Nanobody binding at the active-site face of a Polyporaceae thioredoxin

This site posed a problem of mixed chemistry. On the Polyporaceae thioredoxin, an exposed tryptophan beside the active-site cysteines lay between a run of acidic residues and a loop bearing an arginine and an isoleucine. A binder had to cover nonpolar surface while accommodating both kinds of charge. All structures and binding outcomes here were computed, and none was measured.

Target sequence: MVVKAISGIEEYHSIINSDKVVLVEFWAQWCGPCRVMSPVFENMSNGTNGIQFFKVNIDDEDAISGEIGVRSIPMFVAFQHGRKIDQFIGASPPGLETLIHKVKASA

Starting nanobody: DVQLVESGGGLVQPGGSLRLSCAASESIEGMAFVAWYRQGPGEQRELVAVIFRDGETYYADSVKGRFTISRDNAKNMVYLLMSNLRPEDTAVYYCNRNRRGPWGQGTQVTVSS

Co-folded model of the target and the binder:
Amino acid sequence: MVVKAISGIEEYHSIINSDKVVLVEFWAQWCGPCRVMSPVFENMSNGTNGIQFFKVNIDDEDAISGEIGVRSIPMFVAFQHGRKIDQFIGASPPGLETLIHKVKASA
Amino acid sequence: DVQLVESGGGLVQPGGSLRLSCAASESIEGMAFVAWYRQGPGEQRELVAVIFRDGETYYADSVKGRFTISRDNAKNMVYLLMSNLRPEDTAVYYCNRNRRGPWGQGTQVTVSS
């Protein structure tokens, strides 16, 4: 499954209000660790059912970034029914795997 | 619209220092980050430095160790302290909370021998 970029605050709200678990990577081009983790995130999206995968470029989407309170990137946030249910910050494939496992188990 | 106004540019010799200021019309505590970008003669605008709300920073490789970005939430200010300036740092410097704009007028930094 291709990781889709979210554009604009209205689309963001529509996506995170899903009944399914939505996992969003917050990233930027100038972020070295993000360049490592974005391919990992996309690869995991292809191997994971029941979770929808998206990304937000914080350098393009200041309203989204401000609302969720991004403080460091890469940041991975799980949403369901418009609520943040869990997150992981950092460039660790095992850390991201743990997040995905946790939110998939509670879906 | 949020306005970010740049100041503090000038003419400086190589090896010199300048401090740029970015004054925001709204509280910077609501912004995920503020960044400095620059555009040299005939070049595309490029990222220089970023400071996040929690103080985490990122720098372009070309300025690491020479430039320091900082923030003062009480004054709604973000600063770029530029040290050991080189002619290639000559550019119009802009601050913004995203790369899409709108952009201020910027502040010119000219480093000439």
């Amino acid at each position: 499954m291709v990781v889709k970029a979210i554009s604009g605050i209205e689309e963001y709200h529509s996506i995170i209000n899903s009944d399914k678990v939505v996992l969003v990577e917050f990233w930027a081009q100038w972020c070295g660790p993000c360049r490592v983790m974005s391919p990992v995130f996309e690869n995991m999206s292809n191997g994971t059912n029941g979770i929808q995968f998206f990304k937000v470029n914080i350098d393009d989407e200041d309203a989204i970034s401000g609302e969720i309170g991004v403080r460091s990137i890469p940041m991975f946030v799980a949403f369901q029914h418009g609520r943040k249910i869990d997150q992981f910050i950092g460039a660790s494939p095992p850390g991201l795997e743990t997040l995905i496992h946790k939110v998939k188990a509670s879906a | 619209d949020v306005q970010l106004v740049e100041s503090g540019g000038g003419l400086v010799q190589p090896g010199g220092s300048l401090r740029l200021s970015c004054a925001a019309s709204e509280s910077i505590e609501g912004m995920a980050f503020v960044a400095w970008y620059r555009q040299g003669p005939g070049e595309q605008r490029e990222l220089v430095a970023v400071i996040f709300r929690d103080g985490e920073t990122y720098y372009a490789d070309s300025v690491k160790g020479r430039f320091t970005i900082s923030r003062d939430n009480a004054k709604n200010m973000v600063y770029l302290l530029m040290s050991n300036l080189r002619p290639e740092d000559t550019a119009v410097y802009y601050c913004n909370r995203n790369r899409r704009g709108p952009w201020g007028q910027g502040t010119q930094v000219t480093v000439s021998s």

Numbering ran sequentially along each chain, with no antibody scheme. In the starting model, binder F33, L47, V50, F52 and Y58 surrounded target W30. CDR2 also lay along target R71 to I73, CDR3 faced target D59 to D62, and framework Y37 hydrogen-bonded to target D59. Each round mutated the binder's parent sequence, meaning the best design up to that point.

Round 1. A32S+E56Q+Y58F was predicted to be favorable for thioredoxin binding and became the parent sequence. In CDR1, A32 had only rested against target S65, whereas serine hydrogen-bonded to the backbone of target S65 and V70. In CDR2, Q56 kept the glutamate's bond to target S72 and added one to the target I73 backbone, as an amide donor can. F58 gave up the tyrosine's bond to that backbone but packed against I73 as well as target W30 and C31. No single mutation could be credited.

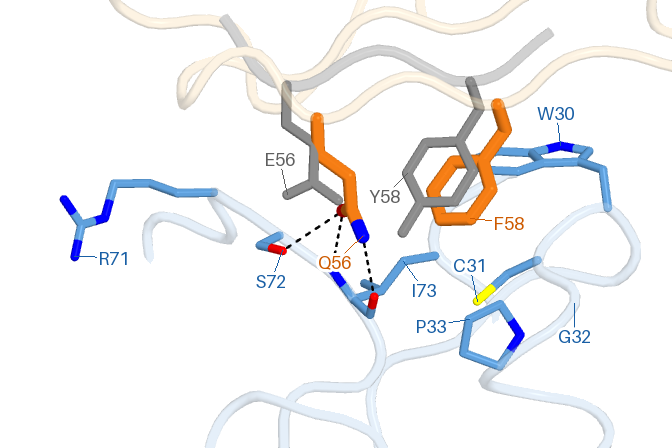
Y58F and E56Q near target W30, C31, S72 and I73, with old side chains gray, new ones orange and target residues blue. The close-ups each come from a single predicted structure, whose polar contacts are dashed; the text goes by what most predictions agree on, which may be fewer bonds.

Round 2. For the D54W variant, the modelled interface bound worse, and the mutation was dropped. Tryptophan lay against target R71, as the CDR2 aspartate had, but binder R53 lost contact with R71 and Q56 lost its bond to target I73. The bulky ring may have disturbed its neighbors.

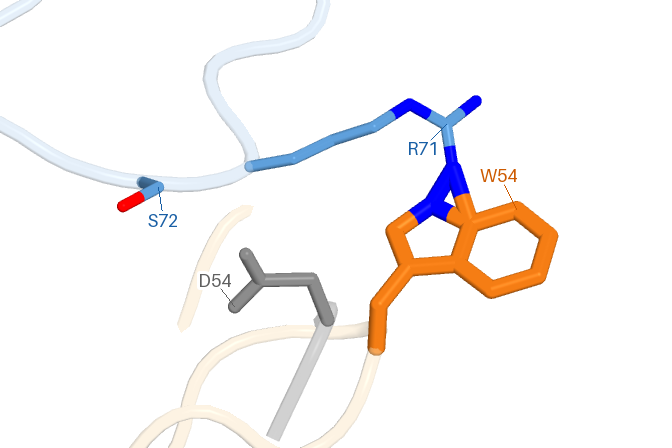
D54W beside target R71 and S72.

Round 3. With F52R+N98L+R99G, the binder was expected to bind far less tightly, and no reliable pose emerged. In the parent sequence, F52 had covered target W30, I58 and R71 to I73, N98 had touched target D62, and R99 had engaged target D59 and D60. Placing a charge on a largely nonpolar patch and removing a salt bridge were both plausible causes.

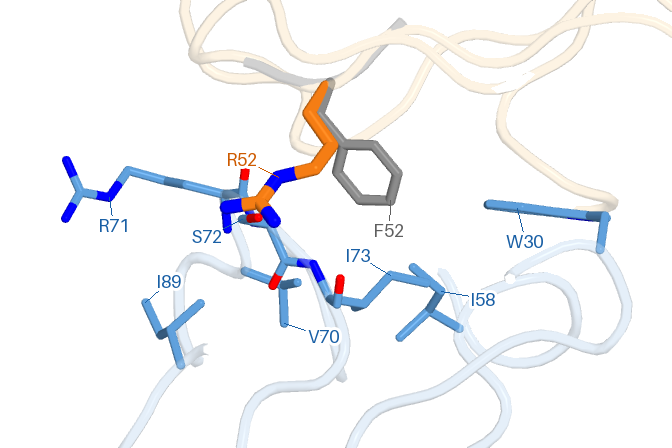
F52R laid onto the parent's pose, near target W30, I58, R71 and I73.

Round 4. D54G was computed to be favorable and was carried forward. Aspartate had packed against target R71 without forming a salt bridge, and glycine scarcely reached it. The contacts did not explain the gain, though a smaller, more flexible residue may have suited this part of CDR2.

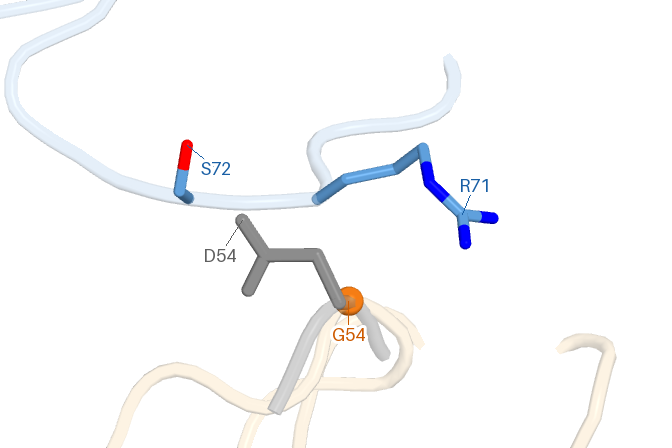
D54G beside target R71 and S72.

Round 5. The F58Y+N98S+R100K interface was predicted to bind worse, so the parent sequence stood. Y58 regained its hydrogen bond to the target I73 backbone. In CDR3, S98 traded the asparagine's bond to target D62 for one to the target D59 backbone, and K100 lacked the arginine's salt bridge to target D60. Binder S32 also lost its bond to target S65. The cost could not be assigned to one mutation.

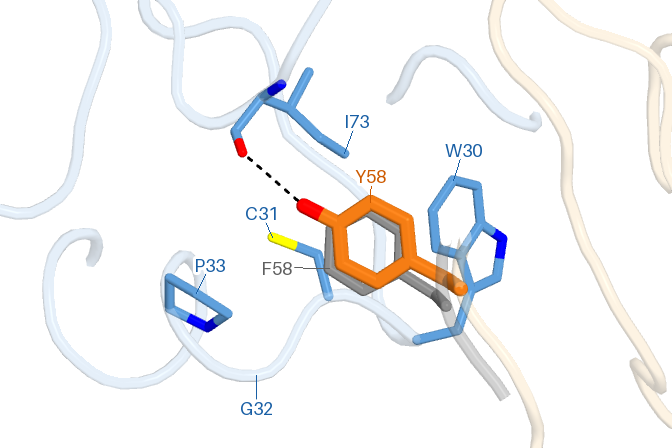
F58Y near target W30, C31 and I73.

Round 6. With V50F+G54E+R99Y, the binder was expected to bind much less tightly and could not be placed with confidence. V50 had sat against target W30, where a phenyl ring might not fit. Glutamate restored a side chain near target R71, and tyrosine removed the charge that had paired with target D60. Any of these could have contributed.

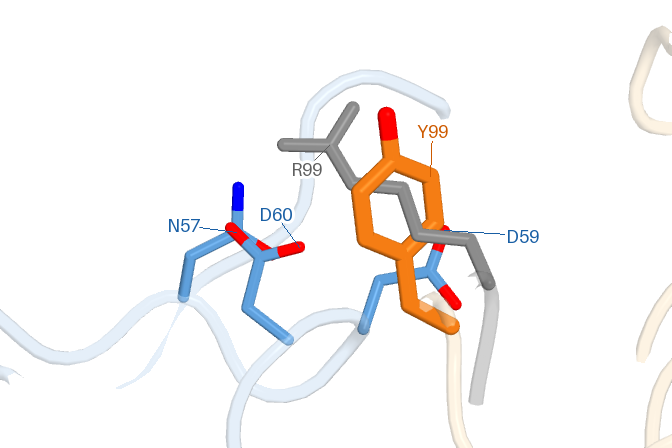
R99Y laid onto the parent's pose, near target N57, D59 and D60.

Round 7. T57L+N98S was favorable in the prediction and became the parent sequence. Neither threonine nor leucine at CDR2 position 57 made steady contact with the target. S98 again bonded to the target D59 backbone in place of target D62, while still touching D62. The shorter side chain may have fitted the acidic loop better, but an indirect effect of L57 remained possible.

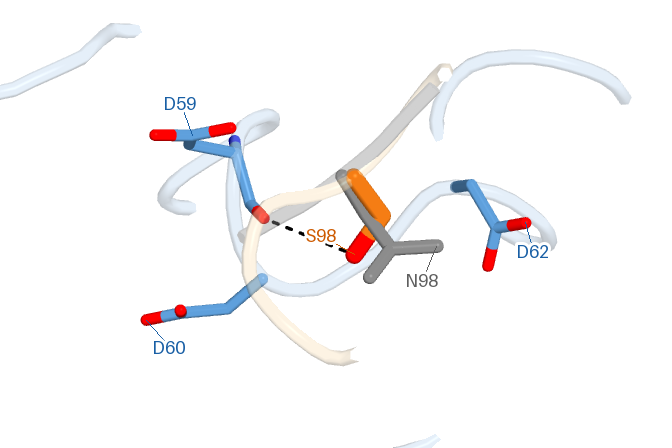
N98S near target D59, D60 and D62.

Round 8. For S32V+F58Y+R99H, the computed interface bound far worse. V32 touched target S65 and V70 but had no hydroxyl to bond to their backbone. Y58 retained only target W30, losing C31 and I73. H99 hydrogen-bonded to target D59 and D60, yet the salt bridge was gone, as expected of a mostly neutral side chain. The backbone bond that binder G54 made with target R71 in the parent sequence also disappeared.

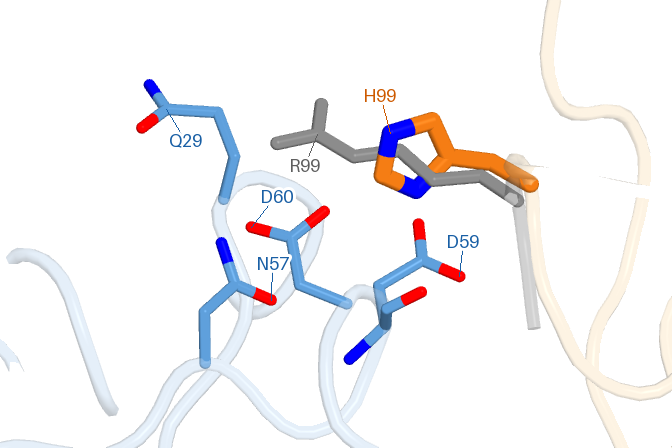
R99H near target N57, D59 and D60.

Round 9. With F33I+G54P+F58Q, binding was expected to be far weaker, and the model found no dependable pose. Both phenylalanines had packed against target W30, so the variant removed aromatic cover from CDR1 and CDR2 together. Proline, rigid and lacking an amide hydrogen, may also have disrupted the backbone pairing with target R71.

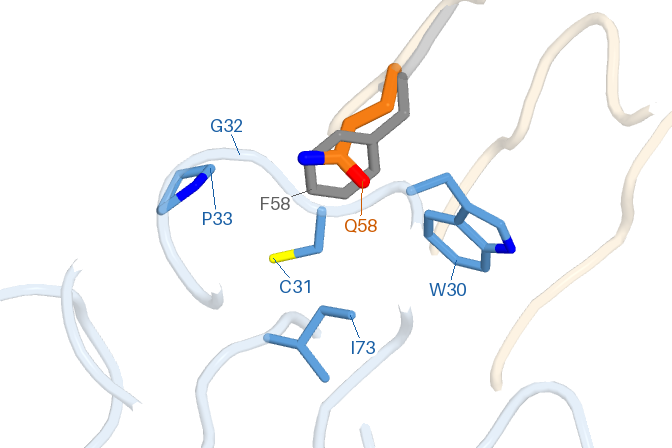
F58Q laid onto the parent's pose, near target W30, C31, P33 and I73.

Round 10. V50M was predicted to be strongly unfavorable, leaving no convincing pose. Valine at this CDR2 position had packed against target W30. Methionine is also nonpolar, so its greater length or lack of branching was the likelier problem. A tight space beside the indole would also fit the loss in round 6, which included V50F.

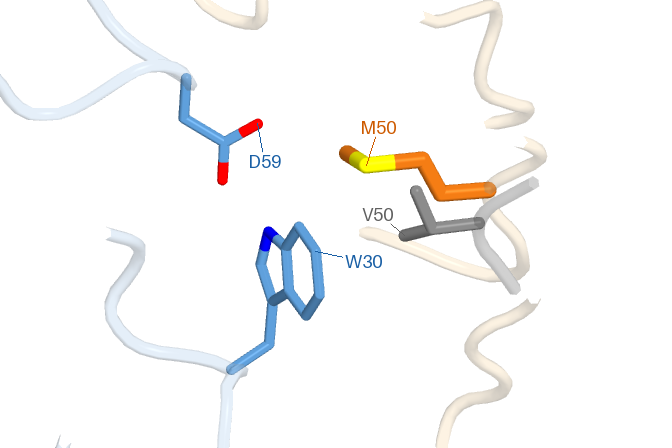
V50M near target W30 and D59.

Round 11. The G54I+F58Y+R97I variant was modelled as binding far worse, with its placement uncertain. Isoleucine added a branched side chain where G54 had paired with the target R71 backbone, and tyrosine added a hydroxyl near target I73. In CDR3, R97I removed a salt bridge to target D62. Their separate costs were unknown.

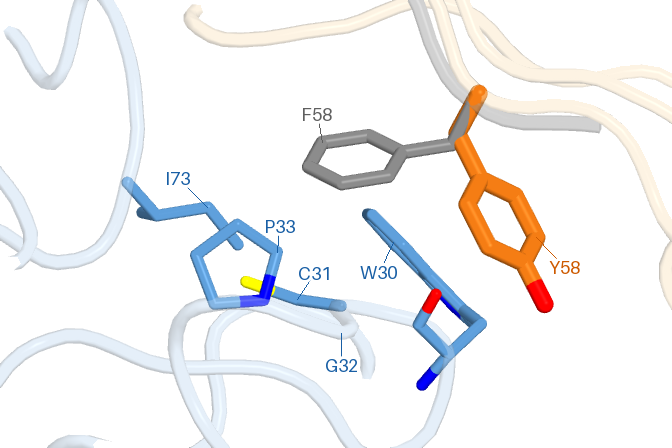
F58Y laid onto the parent's pose, near target W30, C31 and I73.

Round 12. With S32G, the binder was expected to bind less tightly, and serine was kept. Its bonds to the backbone of target S65 and V70 vanished, and glycine only grazed that region. Binder F33 also lost contact with target W30. The hydroxyl probably helped hold CDR1 in place, a role that neither alanine nor valine had filled.

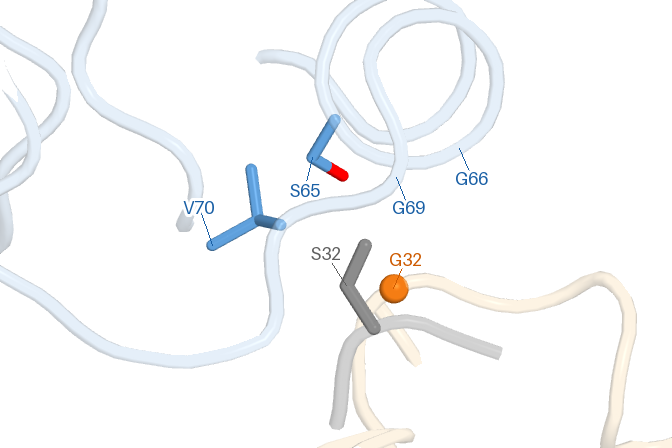
S32G near target S65, G66 and V70.

Round 13. R99F was computed to be strongly unfavorable, and no trustworthy pose remained. Arginine had packed against target D59, bonded to it through the binder's backbone and formed a salt bridge with target D60. A phenyl ring offered those carboxylates neither charge nor side-chain donors. This single mutation suggested that losing R99 could have been enough to cause the large losses in rounds 3, 6 and 8.

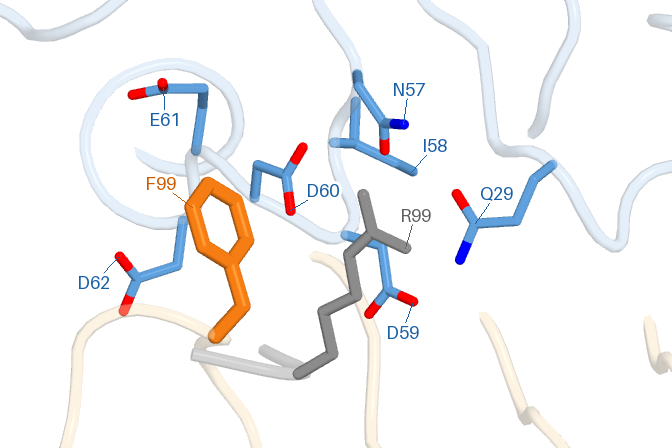
R99F laid onto the parent's pose, near target D59, D60 and D62.

Round 14. For the F52L variant, the interface was predicted to bind better, and it became the parent sequence. Leucine kept the CDR2 contacts with target W30, R71, S72 and I73 but no longer reached target I58. Binder F58 shifted its packing from target I73 to P33, and S32 gained a hydrogen bond to target S65 while losing its packing on V70. A smaller nonpolar residue may have let the surrounding side chains settle better.

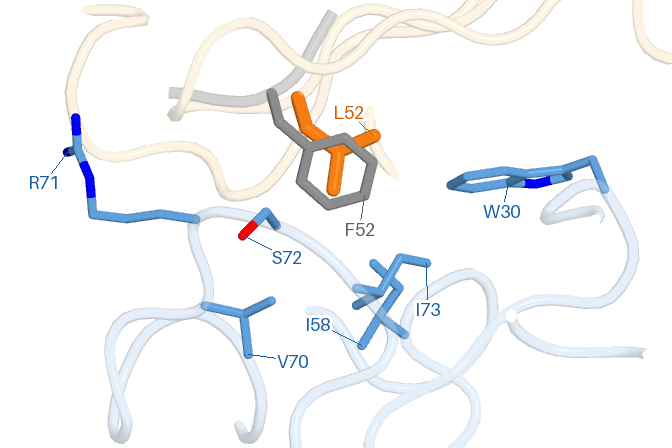
F52L among target W30, I58, R71, S72 and I73.

Round 15. With G54A, the binder was expected to bind about as tightly, so glycine stayed. Alanine preserved the backbone bond with target R71 and added packing against it. Together with the aspartate and tryptophan results, this suggested that small size mattered more than the flexibility of glycine.

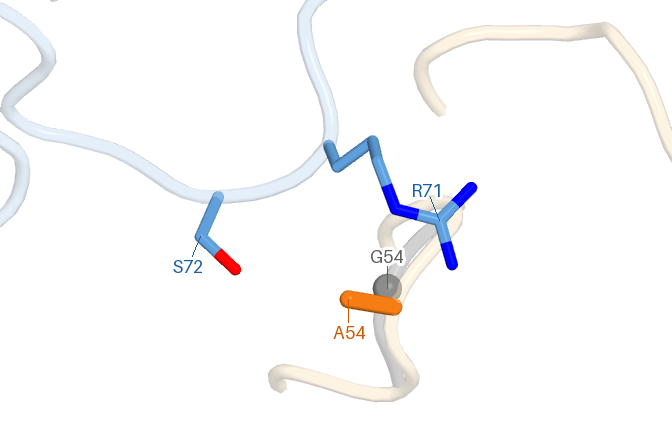
G54A beside target R71 and S72.

Round 16. Q56T was unfavorable in the model and was set aside. Glutamine had lain against target S72 and bonded to the target I73 backbone, while threonine only brushed S72. Binder L52 also lost contact with target R71 and S72. Threonine was probably too short to secure this edge of the interface.

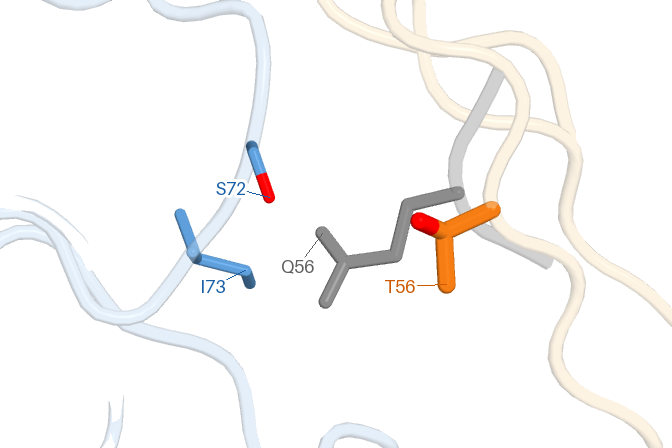
Q56T beside target S72 and I73.

Round 17. The R53Q+F58N+R99F interface was predicted to bind far worse, with no well-defined pose. R53Q removed a positive charge from beside target R71, but any relief was masked. F58N took away the ring covering target W30, C31 and P33, and R99F had already caused a large predicted loss alone. The value of R53Q therefore remained open.

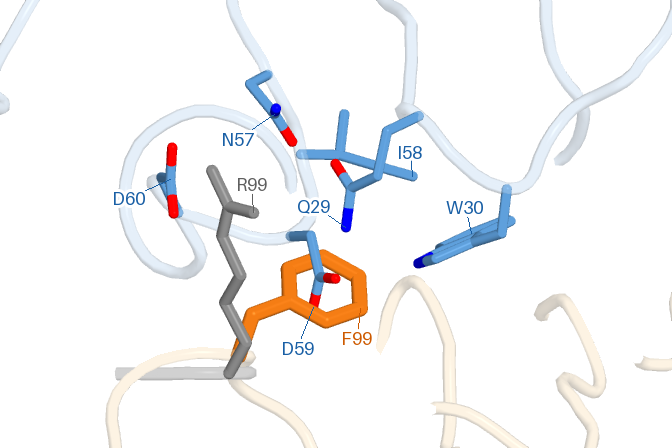
R99F laid onto the parent's pose, near target N57, D59 and D60.

Round 18. With R100K, binding was expected to be about as tight, and the parent sequence was unchanged. Lysine still lay against target D60 but did not form the salt bridge. That pairing appeared dispensable, perhaps because binder R99 also engaged D60. In hindsight, F58Y became the likeliest source of the loss in round 5, though it was never tested alone.

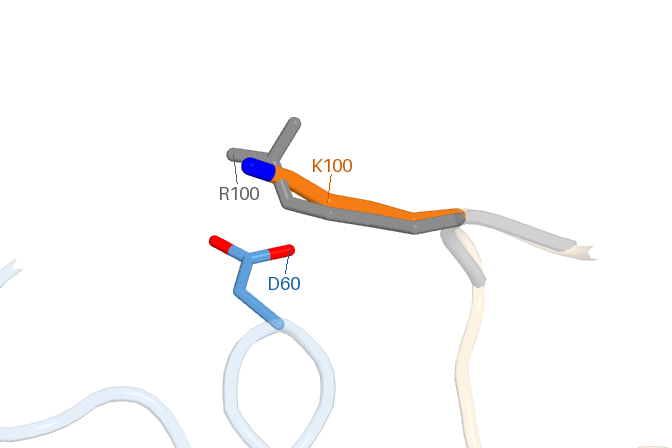
R100K beside target D60.

Round 19. F33Y+R99K was predicted to be unfavorable and was not kept. In CDR1, Y33 gained a hydrogen bond to target D59 but lost contact with target W30, while binder Y37 lost its own bond to D59. K99 kept the main-chain pairing with D59 but lacked the other backbone bond and the salt bridge to target D60. Positive charge alone did not reproduce the arginine's contacts, although either mutation could have caused the loss.

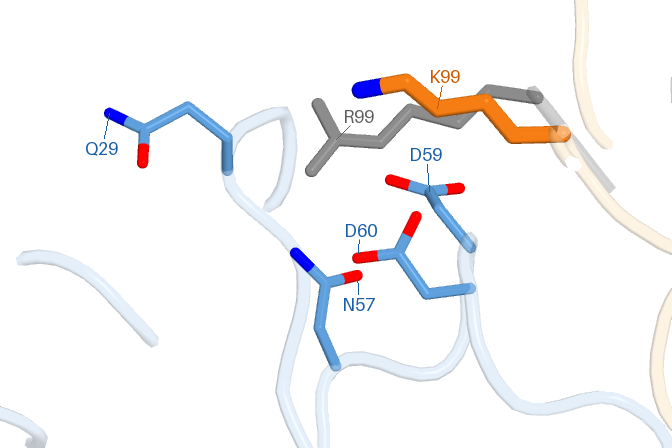
R99K near target N57, D59 and D60.

The best design overall came from round 14 and carried A32S+F52L+D54G+E56Q+T57L+Y58F+N98S. It had a confidently modelled interface and was predicted to bind far better than the starting nanobody.

Final nanobody: DVQLVESGGGLVQPGGSLRLSCAASESIEGMSFVAWYRQGPGEQRELVAVILRGGQLFYADSVKGRFTISRDNAKNMVYLLMSNLRPEDTAVYYCNRSRRGPWGQGTQVTVSS

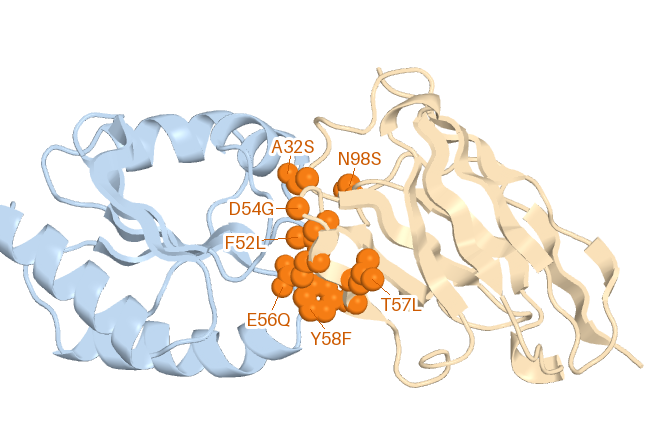
The final complex, with the target pale blue, the binder pale orange and side chains that differ from the start as orange spheres.

The predictions favored a closely fitted nonpolar cover for target W30, supplied by binder F33, L47, V50, L52 and F58. Size appeared to matter, since valine was strongly preferred to methionine at 50 and leucine beat phenylalanine at 52. Every variant that replaced F33 or F58 fared worse, though always alongside other mutations.

Along target R71 to I73, the predictions favored glycine or alanine at binder position 54 and a side chain with the reach of glutamine at 56. Near target S65, they favored the small hydroxyl of binder S32. At the acidic loop they depended most clearly on binder R99, accompanied by Y37 and S98 at target D59 and R97 at target D62, while position 100 accepted lysine. The changes to avoid were replacing R99, enlarging V50, adding bulk at 54, shortening Q56 and removing the hydroxyl at 32.